# Changes to an antibody Fv against a GntR family regulator

The target was a DNA-binding GntR family transcriptional regulator from Streptosporangiales.

Target sequence: MWEREPNRPVWEQVTEILRDRITSGIYRPKQPIPSLPHLMEEFGIALNTARKAVHALVAEGRVETVRGMGTFVVAPGEKNQE

Starting Fv, numbered sequentially along each chain: VH: QVQLQESGPGLVKPSETLSLTCTVSGGSKISGSSLLGWIRQPPGKGLEWIGSIGRSGSTNYNPSLKSRVTISVDTSKNQFSLKMNSMTAADTAVYYCAREHNLRFSLSSKNYFSLIVYWGQGTLVTVSS VL: QSALTQPPSVSGAPGQRVAISCTGSSANIGAGGQVHWYQQLPRTAPKLLIYGNKNRLSGVPDRFSGSQSGTSASLVITGLQPEDEADYFCQSVDNNPRSLVFGTGTKVTVL

This is the structural model for those sequences.
Amino acid sequence: MWEREPNRPVWEQVTEILRDRITSGIYRPKQPIPSLPHLMEEFGIALNTARKAVHALVAEGRVETVRGMGTFVVAPGEKNQE
Amino acid sequence: QVQLQESGPGLVKPSETLSLTCTVSGGSKISGSSLLGWIRQPPGKGLEWIGSIGRSGSTNYNPSLKSRVTISVDTSKNQFSLKMNSMTAADTAVYYCAREHNLRFSLSSKNYFSLIVYWGQGTLVTVSS
Amino acid sequence: QSALTQPPSVSGAPGQRVAISCTGSSANIGAGGQVHWYQQLPRTAPKLLIYGNKNRLSGVPDRFSGSQSGTSASLVITGLQPEDEADYFCQSVDNNPRSLVFGTGTKVTVL
């Protein structure tokens, strides 16, 4: 179980968790992150919350969604991260 | 670049209490699926998990050590601490602080798994009269 | 209170394959507990190599691979290199009560 802060949006906190897993190397470049159904069950969240967290990671350039295949970690040399 | 640094005395007398602090710096804030842990390693021997604490203060301890261990967190200082009572020569070890990731790998398993990506450099604690 | 059992040492020449076993129990690996592997170079902290039985952490060479079957797991190093000389520890989770358990450790020597 993960620990929620009551004074912050849930999708933002899930985004932080997934970002941490990407930056620490748990989710490898060019490999998928867990599916939306998996995220819903792992975090106990609604589909829209899970989708919003993934969209935030896409907006940061950390992942890209490939229709019908999943959401994949962007290789470090393919994003402008500091 | 998450960094963890242990601080505290390197020498403790038998029967006294060990007190160590770990300072977390760099990188992202501690997330709700991260835990802060203490692990020790007697010289030339294996690793032993002591216990872990979540950012809310929820603790989990090694059952064999639970009676003499207290872990606490101060999120305002990005610090967490270990106190271990009644030290003996058998407690001589390198003490590591660590950041654990707690996650679920498969929907077919209801269990969460802990793994450690970030370790401190370790501090040797010697128990000697 | 149980440690996961590993051989104390294994050795191989450069380019060879070595395997390190990690034997647990029904309370950890046998209960579906995932196995993680750490490398510890002399006088340094352990470093995560493999998590969740078989997943390499980003940056770990593909000559490192992991597997799990029954109550046991294995770390295999192919194409052994001099820099692979280190101690290796497996780790899982016991379920009652939840606690982290480490293996006894294996020293890999490159001949």

All structures and effects on binding below were computed, not measured in an experiment.

## 1. Heavy-chain p.His101Tyr

With p.His101Tyr in CDR-H3, the mutant ranked higher than the starting design and became the template. Histidine had rested against target Asp20 and Ile26. Tyrosine kept both contacts and added a hydrogen bond to Asp20, the likely source of the gain.

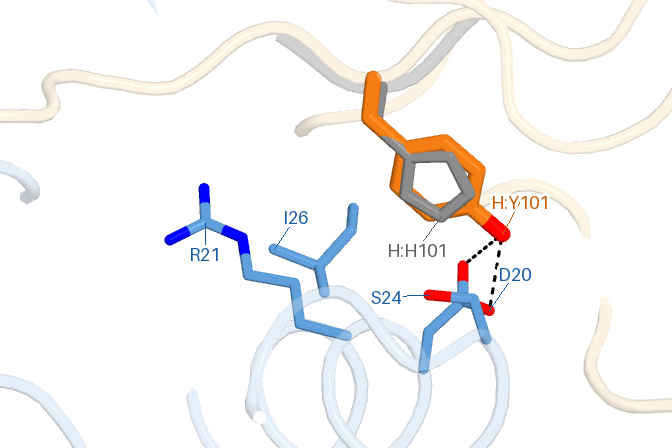
Heavy-chain p.His101Tyr, with the old side chain gray, the new one orange and target Asp20, Arg21, Ser24 and Ile26 blue. In every panel, a dashed line is a polar contact in that particular model; the description keeps to bonds found in a majority of the models.

## 2. Heavy-chain p.Ser28Arg and p.Tyr112Val

Combining p.Ser28Arg in CDR-H1 with p.Tyr112Val in CDR-H3 was inferior by the score. Arg28 brought positive charge near target Arg19 and Arg62. Val112 only grazed target Met1 and lost tyrosine's packing and hydrogen bond with target Glu42. Repulsion, lost contact or both could have been responsible.

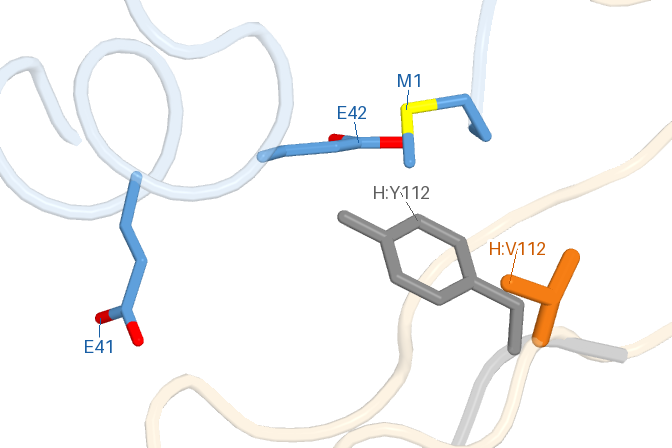
Heavy-chain p.Tyr112Val beside target Met1, Glu41 and Glu42.

## 3. Heavy-chain p.Ser56Glu and p.Arg99Lys

The mutant carrying p.Ser56Glu in CDR-H2 and p.Arg99Lys in CDR-H3 ranked about level with the template, which was retained. Glu56 exchanged serine's side-chain hydrogen bond to target Glu3 for packing, while its backbone bond survived. Lys99, still positive, preserved the salt bridge to target Asp20.

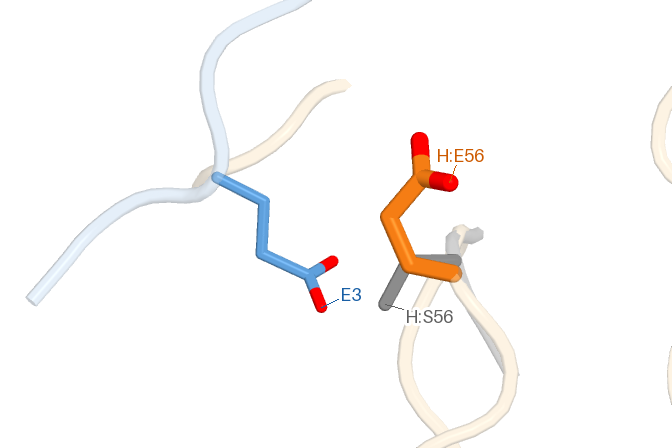
Heavy-chain p.Ser56Glu with target Glu3.

## 4. Heavy-chain p.Phe105Tyr and p.Leu107Ala

Two CDR-H3 changes, p.Phe105Tyr and p.Leu107Ala, left the ranking essentially unchanged and were not kept. Either ring at position 105 only skimmed the target. Ala107 gave up leucine's packing against target His38 and Glu41, but a main-chain hydrogen bond to Glu41 may have compensated.

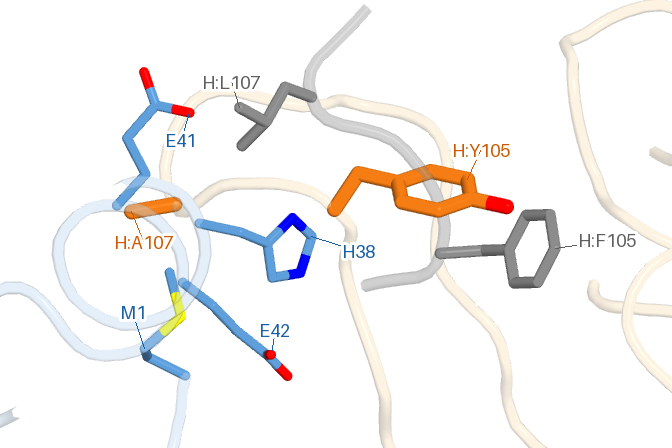
Heavy-chain p.Leu107Ala and p.Phe105Tyr near target His38, Glu41 and Glu42, with the old binder superimposed on the new pose.

## 5. Heavy-chain p.Ser34Lys and p.Leu103Asp

Together, p.Ser34Lys in CDR-H1 and p.Leu103Asp in CDR-H3 ranked far lower. In the template, Ser34 had brushed target Asp20 and Leu103 had packed against target Ile26. The mutant could not be placed reliably, so its contacts were unknown. A carboxylate beside hydrophobic Ile26 was a plausible penalty, though the lysine could also have contributed.

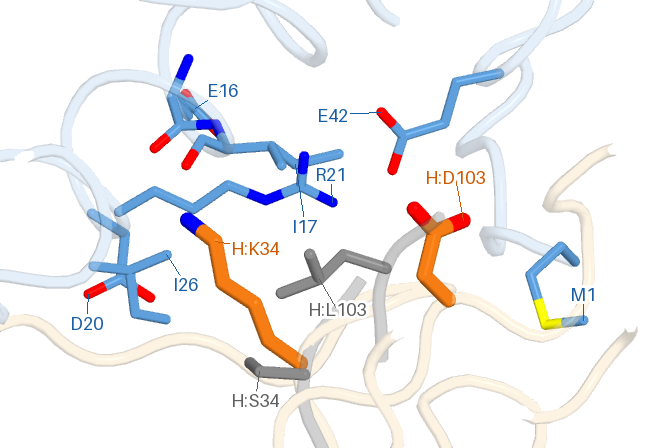
Heavy-chain p.Leu103Asp and p.Ser34Lys overlaid on the template's pose, with target Asp20, Arg21 and Ile26.

## 6. Heavy-chain p.Tyr112Ile

On its own, p.Tyr112Ile roughly tied with the template and was not adopted. Isoleucine still packed against target Met1 but lost both interactions with target Glu42. These therefore seemed dispensable, pointing to heavy-chain Arg28 or the weaker Met1 contact as the problem in mutant 2.

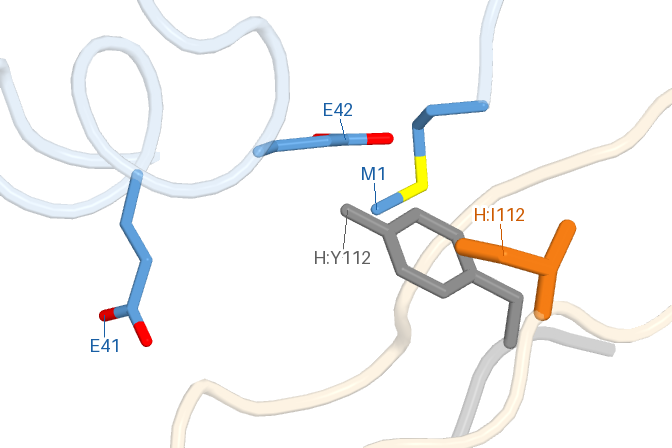
Heavy-chain p.Tyr112Ile with target Met1, Glu41 and Glu42.

## 7. Heavy-chain p.Tyr101Pro

The p.Tyr101Pro mutant was far inferior by the score. Proline lost the hydrogen bond to target Asp20 and the packing against Ile26. Elsewhere, heavy-chain Ser33 and Arg55 each lost a hydrogen bond to the target. Proline restricts the backbone and lacks an amide hydrogen, so it may also have distorted CDR-H3.

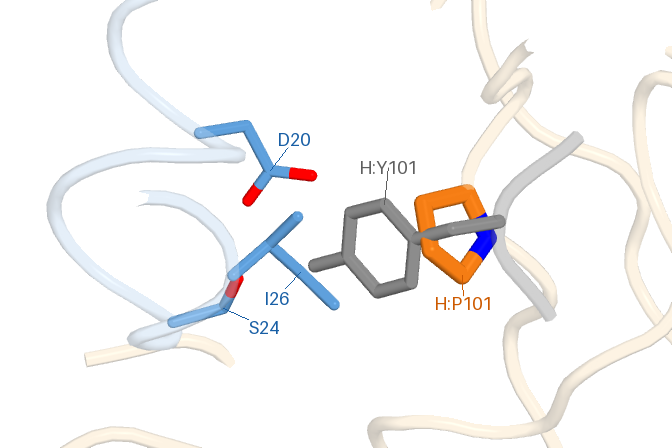
Heavy-chain p.Tyr101Pro beside target Asp20, Ser24 and Ile26.

## 8. Heavy-chain p.Leu115Val and p.Tyr118Leu

Shrinking two CDR-H3 residues through p.Leu115Val and p.Tyr118Leu put the mutant far lower in the ranking. Leu115 had lain against target Ile26 and Tyr118 against target Ser24, and neither replacement held a stable contact. Heavy-chain Asn102 also lost its backbone bond to target Arg21. The smaller side chains perhaps let the loop settle differently.

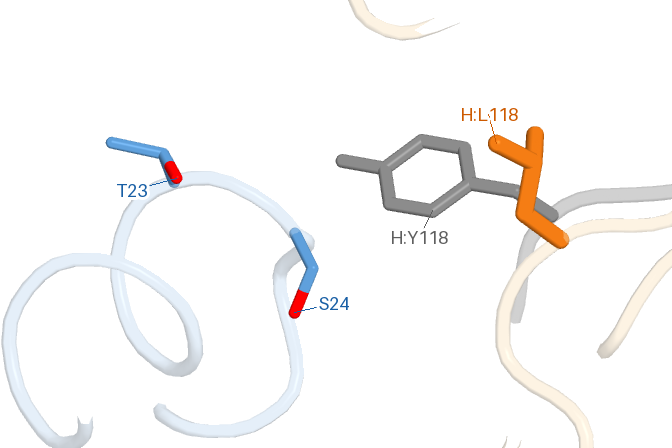
Heavy-chain p.Tyr118Leu near target Thr23 and Ser24.

## 9. Heavy-chain p.Ser56Tyr and light-chain p.Leu57Arg

Heavy-chain p.Ser56Tyr with light-chain p.Leu57Arg, in CDR-L2, ranked lower. Tyr56 spread along target Glu3 to Glu5 and bonded to the Arg4 backbone, but lost serine's hydrogen bonds to Glu3. Arg57 bonded to the target Ser24 backbone while leaving Ile26. The new contacts apparently did not repay the losses.

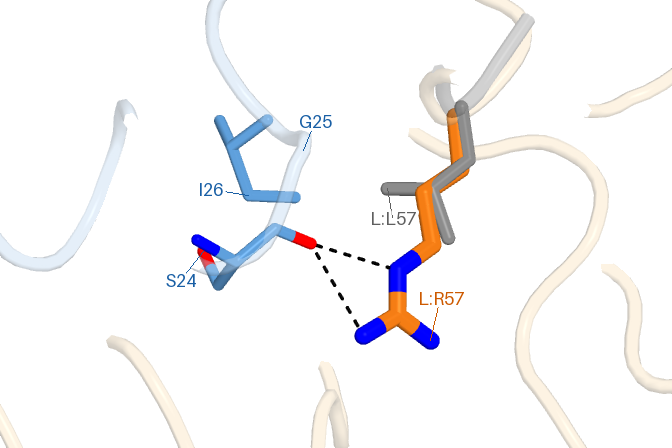
Light-chain p.Leu57Arg with target Ser24, Gly25 and Ile26.

## 10. Heavy-chain p.Ser28Asn and light-chain p.Tyr51Lys

Pairing heavy-chain p.Ser28Asn with the light-chain framework change p.Tyr51Lys made little difference to the score, and the template stayed. Like tyrosine, Lys51 packed against target Ile26 and bonded to its backbone. Asn28 made closer contact with target Asp20, while heavy-chain Ser33 and Arg55 lost hydrogen bonds, possibly an even trade.

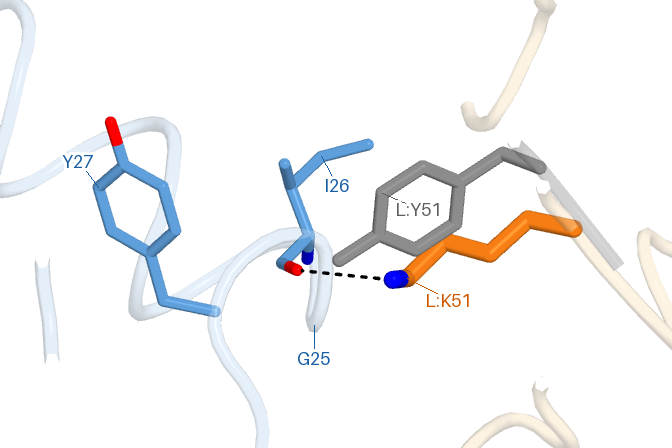
Light-chain p.Tyr51Lys beside target Gly25, Ile26 and Tyr27.

## 11. Heavy-chain p.Ser58Arg and p.Leu115Arg

Introducing p.Ser58Arg in CDR-H2 alongside p.Leu115Arg gave a far inferior score. Ser58 had only lightly touched target Glu3, whereas Leu115 had packed against target Ile26. No dependable pose emerged for the mutant. A bulky charge may have suited that nonpolar spot poorly, but the two changes could not be separated.

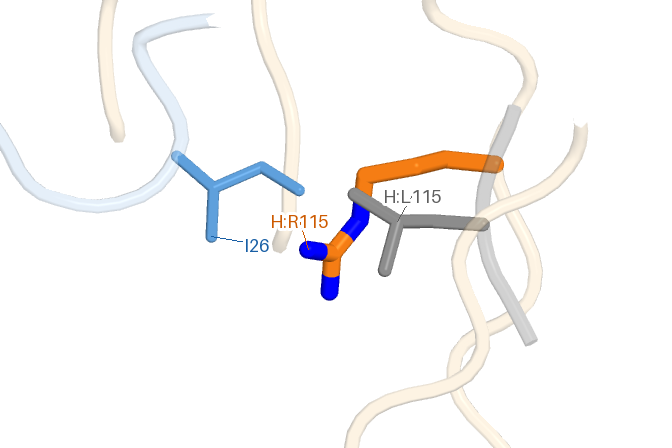
Heavy-chain p.Leu115Arg with target Ile26.

## 12. Heavy-chain p.Arg104Leu and light-chain p.Leu57Tyr

Heavy-chain p.Arg104Leu in CDR-H3 plus light-chain p.Leu57Tyr ranked higher, and both joined the template. Leu104 gave up the salt bridge to target Glu41 but kept its backbone hydrogen bonds and extended the packing from Glu41 and Glu42 to His38. Even charged residues offer carbon surface to a leucine.

Tyr57 left target Ile26 to pack against Ser24 and bond to its backbone. Either change could have driven the gain. Heavy-chain Leu115 also lost its Ile26 contact, so that contact alone probably did not explain mutants 8 and 11.

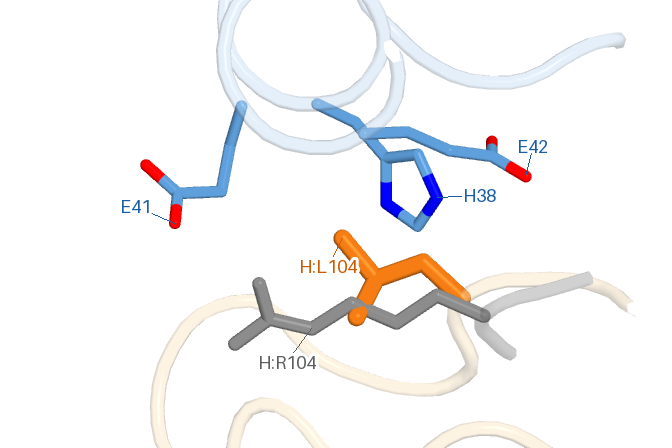
Heavy-chain p.Arg104Leu among target His38, Glu41 and Glu42.

## 13. Heavy-chain p.Gly32Lys and p.Tyr112Lys

With p.Gly32Lys in CDR-H1 and p.Tyr112Lys, the mutant ranked far lower than the new template. Lys32 formed a salt bridge with target Glu5, but approached target Arg8 and lost glycine's main-chain hydrogen bond to Glu3. Lys112 made no lasting contact where tyrosine had bonded to the target Glu42 backbone. Crowding at position 32 was one possible cause.

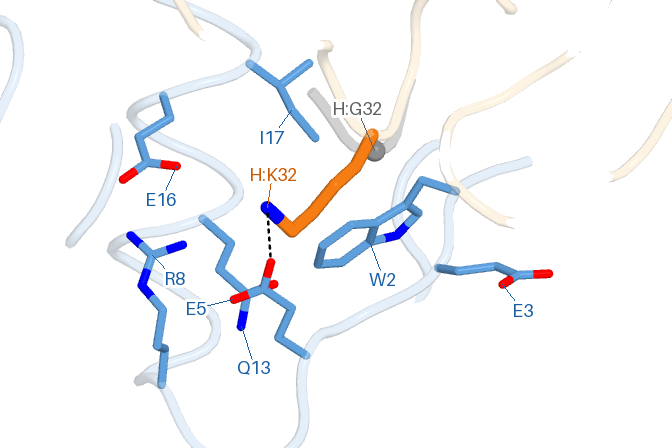
Heavy-chain p.Gly32Lys near target Glu3, Glu5, Arg8, Gln13 and Ile17.

## 14. Heavy-chain p.Gly32Ser

The single change p.Gly32Ser was inferior by the score. Serine also lost the main-chain bond to target Glu3, making only glancing contacts, and neighbouring heavy-chain Ser33 lost its bond to target Arg21. Since even a small side chain was costly, the position probably depended on glycine's compactness or backbone freedom.

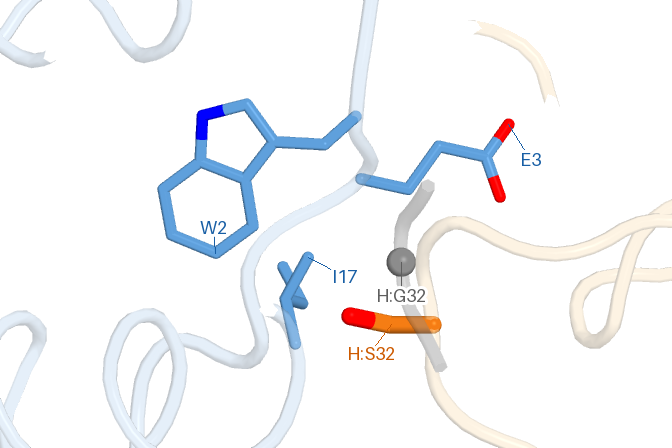
Heavy-chain p.Gly32Ser with target Trp2, Glu3 and Ile17.

## 15. Heavy-chain p.Ser31Thr and p.Leu35Tyr

The CDR-H1 pair p.Ser31Thr and p.Leu35Tyr was superior by the score and was kept. With its extra methyl group, Thr31 packed against target Asp20 as well as Ile17. Tyr35 just reached target Met1 and Glu3, where leucine had made no stable contact, and heavy-chain Ser58 gained a hydrogen bond to Glu3. A snugger fit seemed likely, though neither change was tested alone.

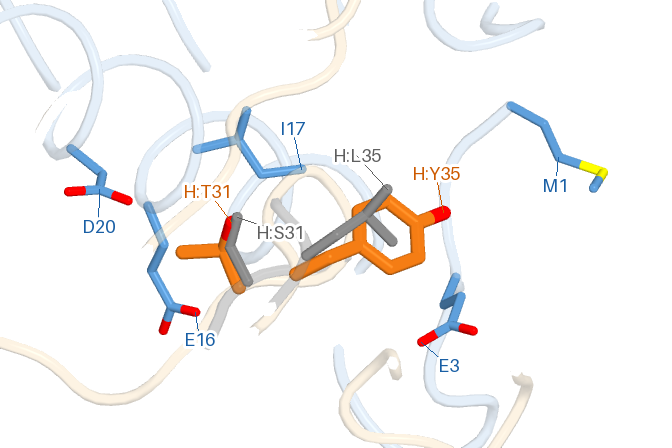
Heavy-chain p.Ser31Thr and p.Leu35Tyr with target Met1, Glu3, Ile17 and Asp20.

## The final design and what the predictions favored

The best design ranked far higher than the start. It carried heavy-chain p.Ser31Thr, p.Leu35Tyr, p.His101Tyr and p.Arg104Leu, plus light-chain p.Leu57Tyr.

Final sequence: VH: QVQLQESGPGLVKPSETLSLTCTVSGGSKITGSSYLGWIRQPPGKGLEWIGSIGRSGSTNYNPSLKSRVTISVDTSKNQFSLKMNSMTAADTAVYYCAREYNLLFSLSSKNYFSLIVYWGQGTLVTVSS VL: QSALTQPPSVSGAPGQRVAISCTGSSANIGAGGQVHWYQQLPRTAPKLLIYGNKNRYSGVPDRFSGSQSGTSASLVITGLQPEDEADYFCQSVDNNPRSLVFGTGTKVTVL

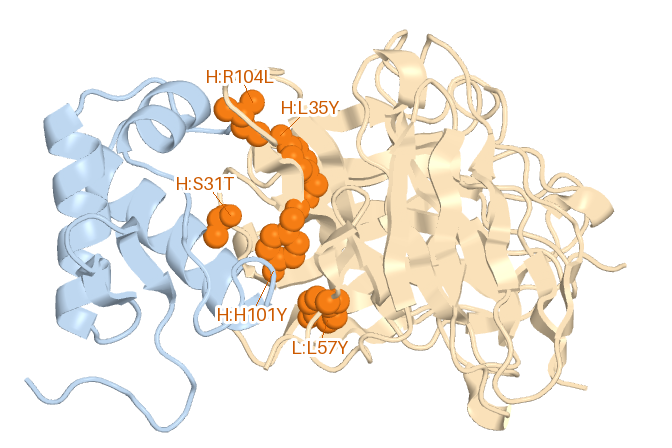
The final complex, with the target pale blue, the binder pale orange and the changed side chains as orange spheres.

Around target Asp20 to Ile26, the predictions favored side chains that both packed and hydrogen-bonded. Heavy-chain Tyr101 was the only gain isolated, and light-chain Tyr57 fitted the same pattern. Heavy-chain Leu103, Tyr118 and a positive residue at 99 supported this patch.

Elsewhere on the heavy chain, the favored design set Leu104 and Leu107 against the target's His38 to Glu42 helix and Thr31 against its Ile17. Gly32, Arg55, Ser56 and Ser58 held target Glu3 through hydrogen bonds.

The predictions argued against proline at heavy-chain 101 and against replacing heavy-chain Gly32. Less certainly, because the changes came in pairs, they disfavored charge at heavy-chain 103 or 115, smaller residues at 115 and 118, and added positive charge near the target's arginines.